Side-chain substitutions in a minibinder against a bacterial hydrolase

The target was the bacterial putative metal-dependent hydrolase COD11_14315.

Target sequence: MRKSLQYPIGEFKEPKQVSLKEIEGWIEDIENTPEQLKLALEGLSEPLLDTSYRPGGWTVRQVVHHLADSHMNSYIRFKLALTEDRPTIKAYDEKTWAAFPDTKLPLSISINLLESLHERWVYLLKSMSMSDFEKTFFHPETNKEISLSTNVALYSWHGKHHIEHIKLVRVH

Starting minibinder sequence: QKSEEEMFSPKTREEWKAFFRAKAKEEAEKKSGKMSYVEFLMSQFLPDKDPDTVTVEDLVNDDEAIRDIAILLR

Predicted starting complex, target first:
Amino acid sequence: MRKSLQYPIGEFKEPKQVSLKEIEGWIEDIENTPEQLKLALEGLSEPLLDTSYRPGGWTVRQVVHHLADSHMNSYIRFKLALTEDRPTIKAYDEKTWAAFPDTKLPLSISINLLESLHERWVYLLKSMSMSDFEKTFFHPETNKEISLSTNVALYSWHGKHHIEHIKLVRVH
Amino acid sequence: QKSEEEMFSPKTREEWKAFFRAKAKEEAEKKSGKMSYVEFLMSQFLPDKDPDTVTVEDLVNDDEAIRDIAILLR
Repeated sequence: MRKSLQYPIGEFKEPKQVSLKEIEGWIEDIENTPEQLKLALEGLSEPLLDTSYRPGGWTVRQVVHHLADSHMNSYIRFKLALTEDRPTIKAYDEKTWAAFPDTKLPLSISINLLESLHERWVYLLKSMSMSDFEKTFFHPETNKEISLSTNVALYSWHGKHHIEHIKLVRVH
Repeated sequence: QKSEEEMFSPKTREEWKAFFRAKAKEEAEKKSGKMSYVEFLMSQFLPDKDPDTVTVEDLVNDDEAIRDIAILLR
């Protein structure tokens, strides 16, 4: 292909690619999420749990239960992509789920769920090869294939993002 | 049928922009030698952009890319 003739020796640029090393760092972030969540919640009074970090946002209680909802869905998407060829996953209505009556339950219920879920999830992720991380699922709302490596990257941040929102409530 | 607010939920469009700008600044300051988180996401959500010239501003100003990330991260 003429592409190689346009990149003289010493100036060849390869396409950027994620390595297993970067993925392992993102897995570590996912592994740490339940403990980091518990640390962020330490000492918050019951009234603060029902406070939003900003106008129009979710309360701390809603955020904690949402993390469990979201991470259950994500865990299932990994197993679907590992067992089916490019499966179509089920999108869910996260706003309506966060308004269901079970989101009024004590935080410990979803914290315990997250601890067990993340233990299984991280164990699964650590067992996967690079070829496994290249498998995809199809998201019907985005109309795009999403690789499992991309989904790990997204969920390494998802917990950190919500934990930072929780921390904003205690400062204010 | 979906409103702009529904498309970008749980954040607003401006909150997504602020987040990615802050993350890109943090990563530029670290000099890790690894592919950055923001750089990887741009490669996945802006595949038609030249990886040598793409910036975080291209990401935050691409409504489709930010909408897709928001949907995937809800």

Nothing was measured in a lab: every structure and outcome here is a computer prediction.

Round 1 applied Y37F+R67S+L73A to the binder, and predicted binding was about unchanged. In helix 3, F37 still rested against target W26, A153 and W157, but lacked the hydroxyl that had hydrogen-bonded to the A153 backbone. In helix 5, S67 lost the arginine's hydrogen bond to the backbone of target E141. Binder A73 gave up packing against target L154, W157 and H158, keeping only a backbone hydrogen bond to H158. These losses may have mattered little, or opposing effects may have cancelled. The starting design was retained.

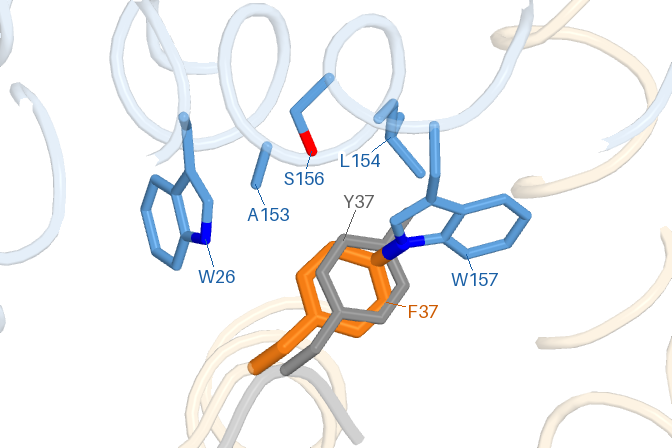
Y37F beside target W26, A153 and W157, with the old side chain in gray, the new one in orange and target residues in blue. Only one of the repeated predictions is pictured each time, with dashes for its possible hydrogen bonds; the text counts only contacts that most of the models share.

Round 2 tried Y37G+E39L+F45Q, which was predicted to bind far worse. No reliable placement on the target emerged, so the new contacts were unknown. Binder E39 had only grazed target K16, but Y37 had covered target W26, A153 and W157, and binder F45 had lain against target T150 and L154. Removing both rings plausibly stripped away nonpolar packing, and glycine may also have weakened helix 3, though no single substitution could be blamed. The set was discarded.

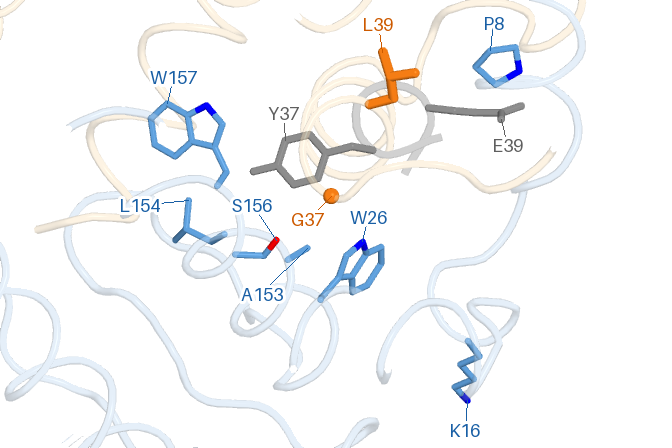
Y37G and E39L with target K16, W26, A153 and W157.

In round 3, L73D was computed to be strongly unfavorable. The leucine had sat among target L154, W157 and H158, whereas the aspartate variant had no dependable bound structure. Since alanine had been tolerated here within the round 1 combination, lost bulk seemed a less likely cause than the cost of pulling a negative charge out of water and into largely nonpolar surroundings. Leucine stayed.

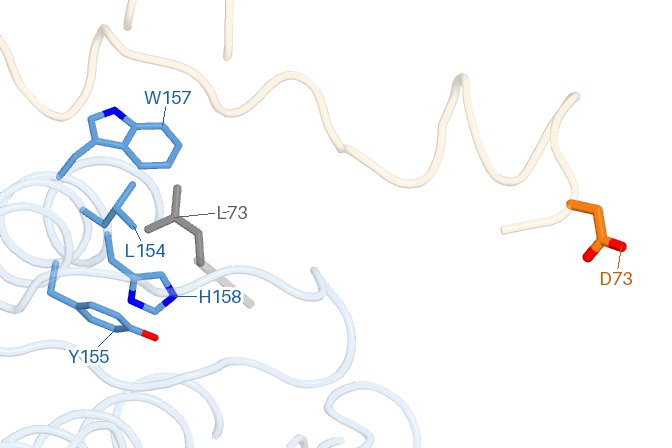
L73D, laid onto the earlier design's pose, with target L154, Y155, W157 and H158.

Round 4 introduced F40Y and gave a far poorer predicted binder. F40, in helix 3, had occupied a pocket formed by target V18, W26, S149, T150 and A153, and the variant could not be placed with confidence. Tyrosine adds only a hydroxyl, which suggested that the pocket had no room, or no hydrogen-bonding partner, for a polar group at the tip of the ring. The substitution was dropped.

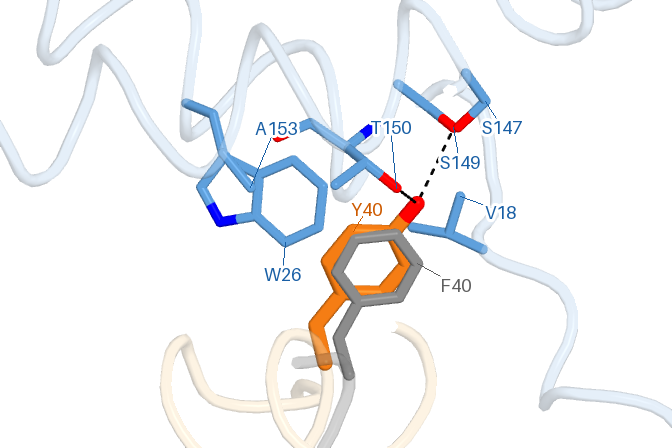
F40Y among target V18, W26, S149, T150 and A153.

Round 5 made Y37F alone, and the design was predicted to bind better. The ring stayed against target A153 and W157, while losing both its contact with target W26 and the hydrogen bond to the A153 backbone. That bond was evidently dispensable. A partly buried hydroxyl must repay the cost of leaving water, and this patch may have suited a plain nonpolar ring better. In hindsight, R67S+L73A had probably offset this benefit in round 1. The Y37F variant became the best design so far.

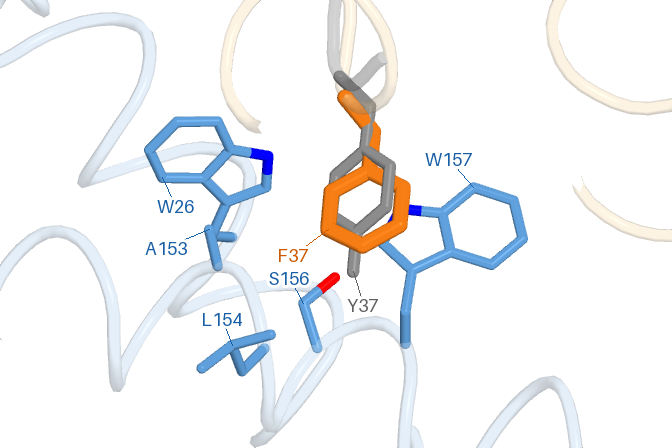
Y37F with target W26, A153, L154 and W157.

For round 6, E15Q+K23R+M35F was computed to be highly unfavorable. In helix 2, Q15 still touched target R54 but could not keep the glutamate's salt bridge. Binder K23 had lain against target W157 and paired with target E164, whereas R23 sat near the like charge of target K160. In the loop before helix 3, F35 kept the methionine's packing with target K16 and E22 and added V18, but lost a backbone hydrogen bond to E22. The binder also shifted on the target. Poorer charge matching was a plausible cause, although the three effects could not be separated. None was kept.

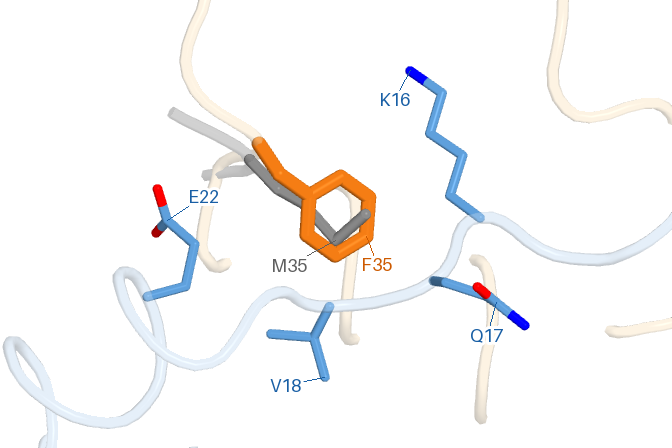
M35F beside target K16, Q17, V18 and E22.

Round 7 combined K11F+E39R+L73M and produced a better predicted binder. Binder loop residue K11 had touched target H161 and H165, with a hydrogen bond to the latter. F11 lost that bond but reached target H162 as well, setting an aromatic ring against a cluster of histidines. In helix 3, where E39 had no lasting partner, R39 formed a salt bridge with target E14. Binder M73 still packed against target L154 and H158 but not W157, and its backbone hydrogen bond moved from target H161 to H158. Any of these could have contributed, and all three entered the best design so far.

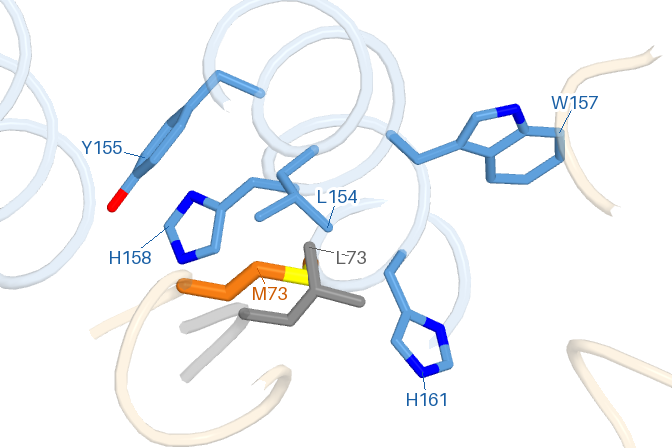
L73M with target L154, W157, H158 and H161.

Round 8 tested W16F, which was computed to be roughly neutral. The tryptophan in helix 2 had no consistent target contact in the best design so far, while the smaller phenylalanine touched target H161. Elsewhere, contacts were traded: binder F20 reached target W157, and binder E15 lost its salt bridge to target R54. The rearrangement brought no net benefit, and W16 was retained.

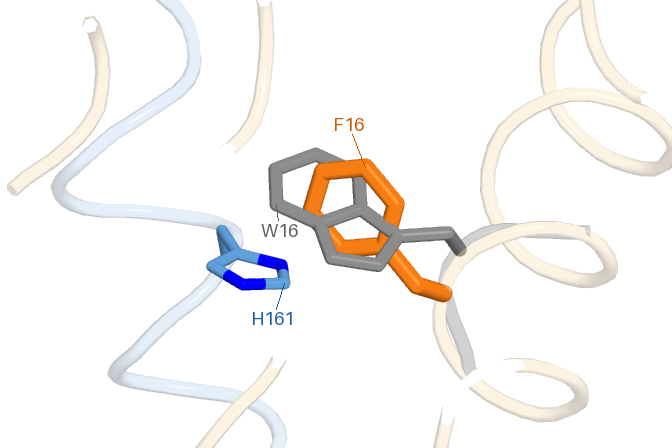
W16F next to target H161.

With F37H+L41Y+R74L in round 9, the design was predicted to bind much worse. In helix 3, F37 had rested on target A153 and W157, and binder L41 on target L154. The binder's terminal R74 had made a salt bridge with target E94 and backbone hydrogen bonds to target S70 and Y92. The variant's position was too uncertain to read contacts from. It had put polar groups where the target was nonpolar and removed a charge where the target offered a partner, and either mismatch might have hurt. The combination was set aside.

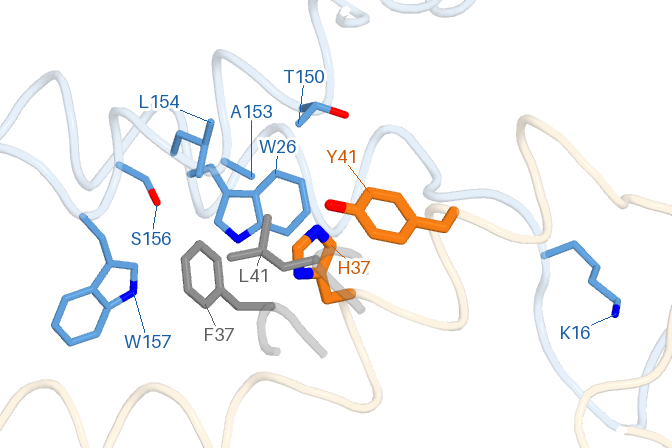
F37H and L41Y, laid onto the earlier design's pose, with target W26, A153, L154 and W157.

In round 10, K23V was computed to be favorable. Both lysine and valine at this helix 2 position leaned on target W157, and the lysine's earlier salt bridge to target E164 was already absent. Valine may have supplied the same nonpolar contact without a long, flexible, charged side chain. Along the same helix, E15 gained packing with target R54, and binder W16 with target H161. This variant became the best design so far.

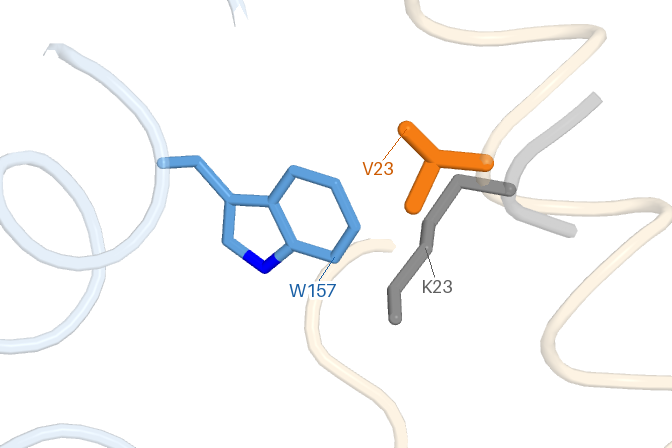
K23V next to target W157.

Round 11 made the reversal M73L, yielding a poorer predicted binder. Methionine by now touched target L154, W157 and H158. Leucine kept the backbone hydrogen bond to H158 but touched target Y155 in place of W157, and binder F37 lost contact with target L154. The unbranched methionine may have fitted this space more easily than the branched leucine. M73 was kept, now supported by a direct comparison.

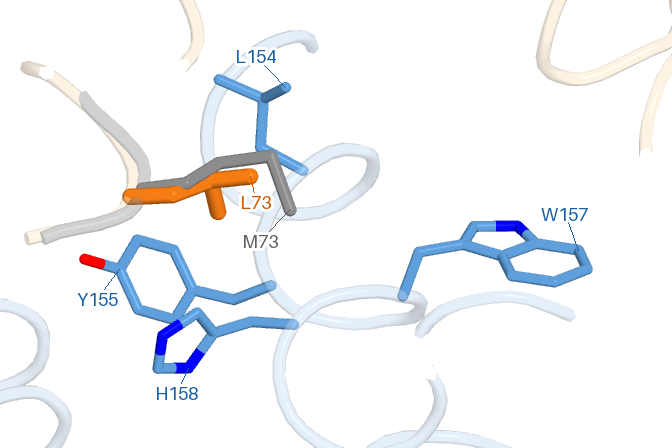
M73L among target L154, Y155, W157 and H158.

Round 12 brought S36V, and the variant was predicted to bind worse. The serine, in the loop just before helix 3, had only brushed target E14, and valine made no persistent contact, so direct interactions explained little. Serine often caps the start of a helix, which valine cannot do. A disturbed loop would fit the loss of contact between nearby binder K34 and target K21 and E22, but this remained an inference. S36 stayed.

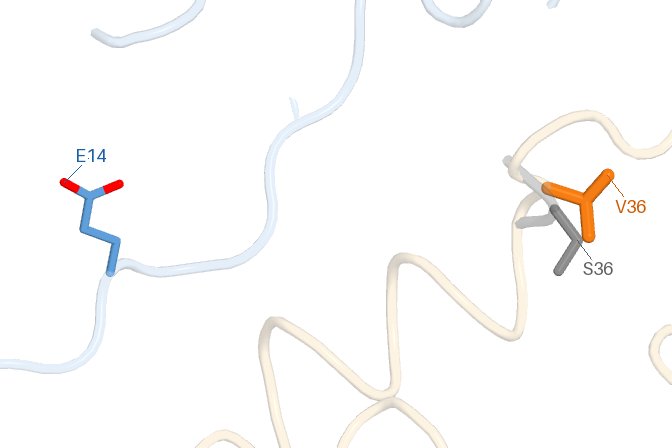
S36V with target E14.

After M73S in round 13, the design was predicted to bind about as well as before. Serine kept the backbone hydrogen bond to target H158 but lost the packing against target L154, W157 and H158. Binder F37 again lost target L154, so that loss alone was unlikely to explain round 11. Nor did the contacts explain why serine matched methionine when leucine had not. Perhaps avoiding an awkward shape or a negative charge mattered more here than filling the space. The best design so far kept M73.

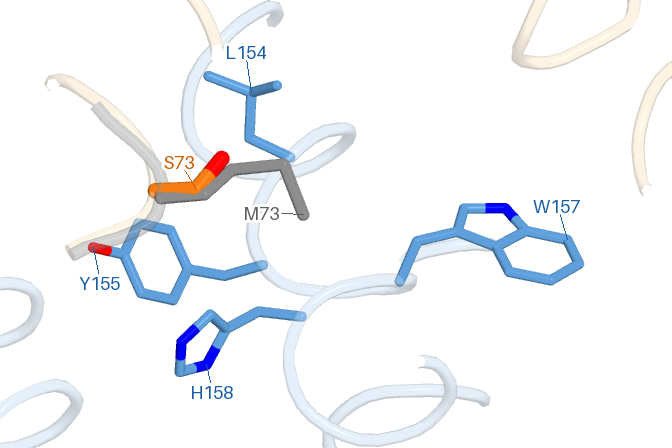
M73S beside target L154, Y155, W157 and H158.

Round 14 examined F40I, which was computed to be unfavorable. Isoleucine still touched target V18, W26, S149 and T150 but no longer reached A153. Further along helix 3, F45 left target T150 for K144 and I146. A shorter, branched side chain probably filled the pocket less well than the flat ring, although the penalty was smaller than for tyrosine. F40 was retained.

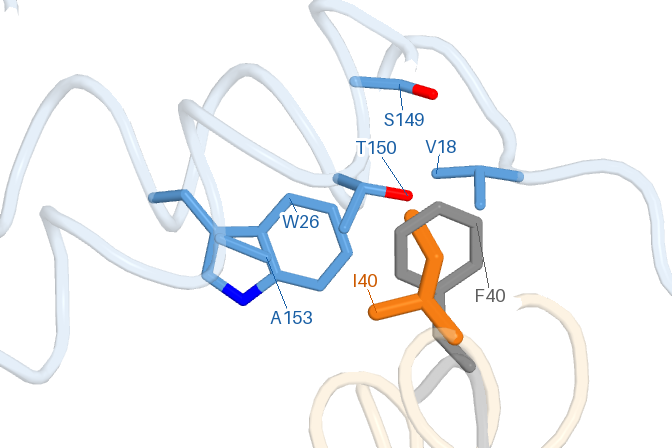
F40I with target V18, W26, S149, T150 and A153.

Round 15 tried W16Y and gave a comparable predicted binder. Tyrosine touched target H161 as tryptophan had, with scattered gains and losses elsewhere. Together with W16F, this suggested that the position was indifferent to which of these aromatic rings it carried. The substitution was not carried forward.

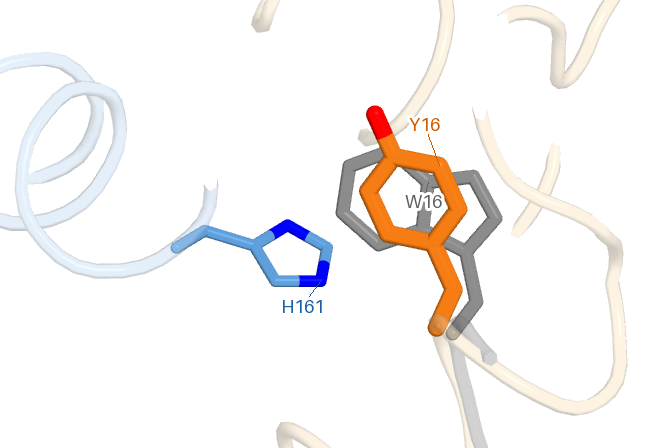
W16Y beside target H161.

The overall best was the round 10 design, which carried K11F+K23V+Y37F+E39R+L73M. It was predicted to bind far better than the start, and its interface was modelled with confidence.

Final minibinder sequence: QKSEEEMFSPFTREEWKAFFRAVAKEEAEKKSGKMSFVRFLMSQFLPDKDPDTVTVEDLVNDDEAIRDIAILMR

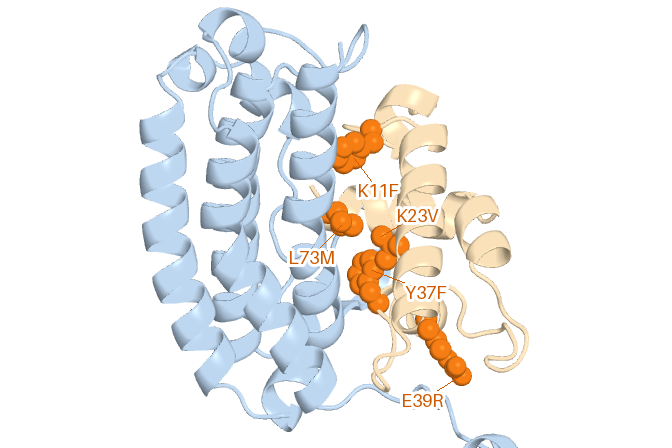
The whole final complex, with the target in pale blue, the binder in pale orange and side chains that differ from the start as orange spheres.

The predictions favored a nonpolar center on the binder, facing target V18, W26, A153, L154 and W157. The clearest preferences were for phenylalanine at binder position 40, over tyrosine or isoleucine, and at 37, over tyrosine. Valine was preferred to lysine at binder position 23, against target W157. Binder position 73, with its backbone bonded to target H158, accepted methionine or serine, and position 16 accepted any of the three aromatics tried. Binder L41, F45, I71 and L72 extended the nonpolar surface, though none was tested alone.

Around this center, the favored design set binder F11 against target H161, H162 and H165, and matched charges: binder E15 with target R54, R39 with target E14, E64 and D68 with target K144, and R74 with target E94 and E141. Support for these came only from modelled contacts or combined substitutions. On the binder, the predictions argued against a ring hydroxyl at 37 or 40, isoleucine at 40, aspartate or leucine at 73, and valine in place of S36. They also disfavored combinations that stripped the nonpolar face of helix 3, made it more polar, or traded salt bridges for neighboring like charges.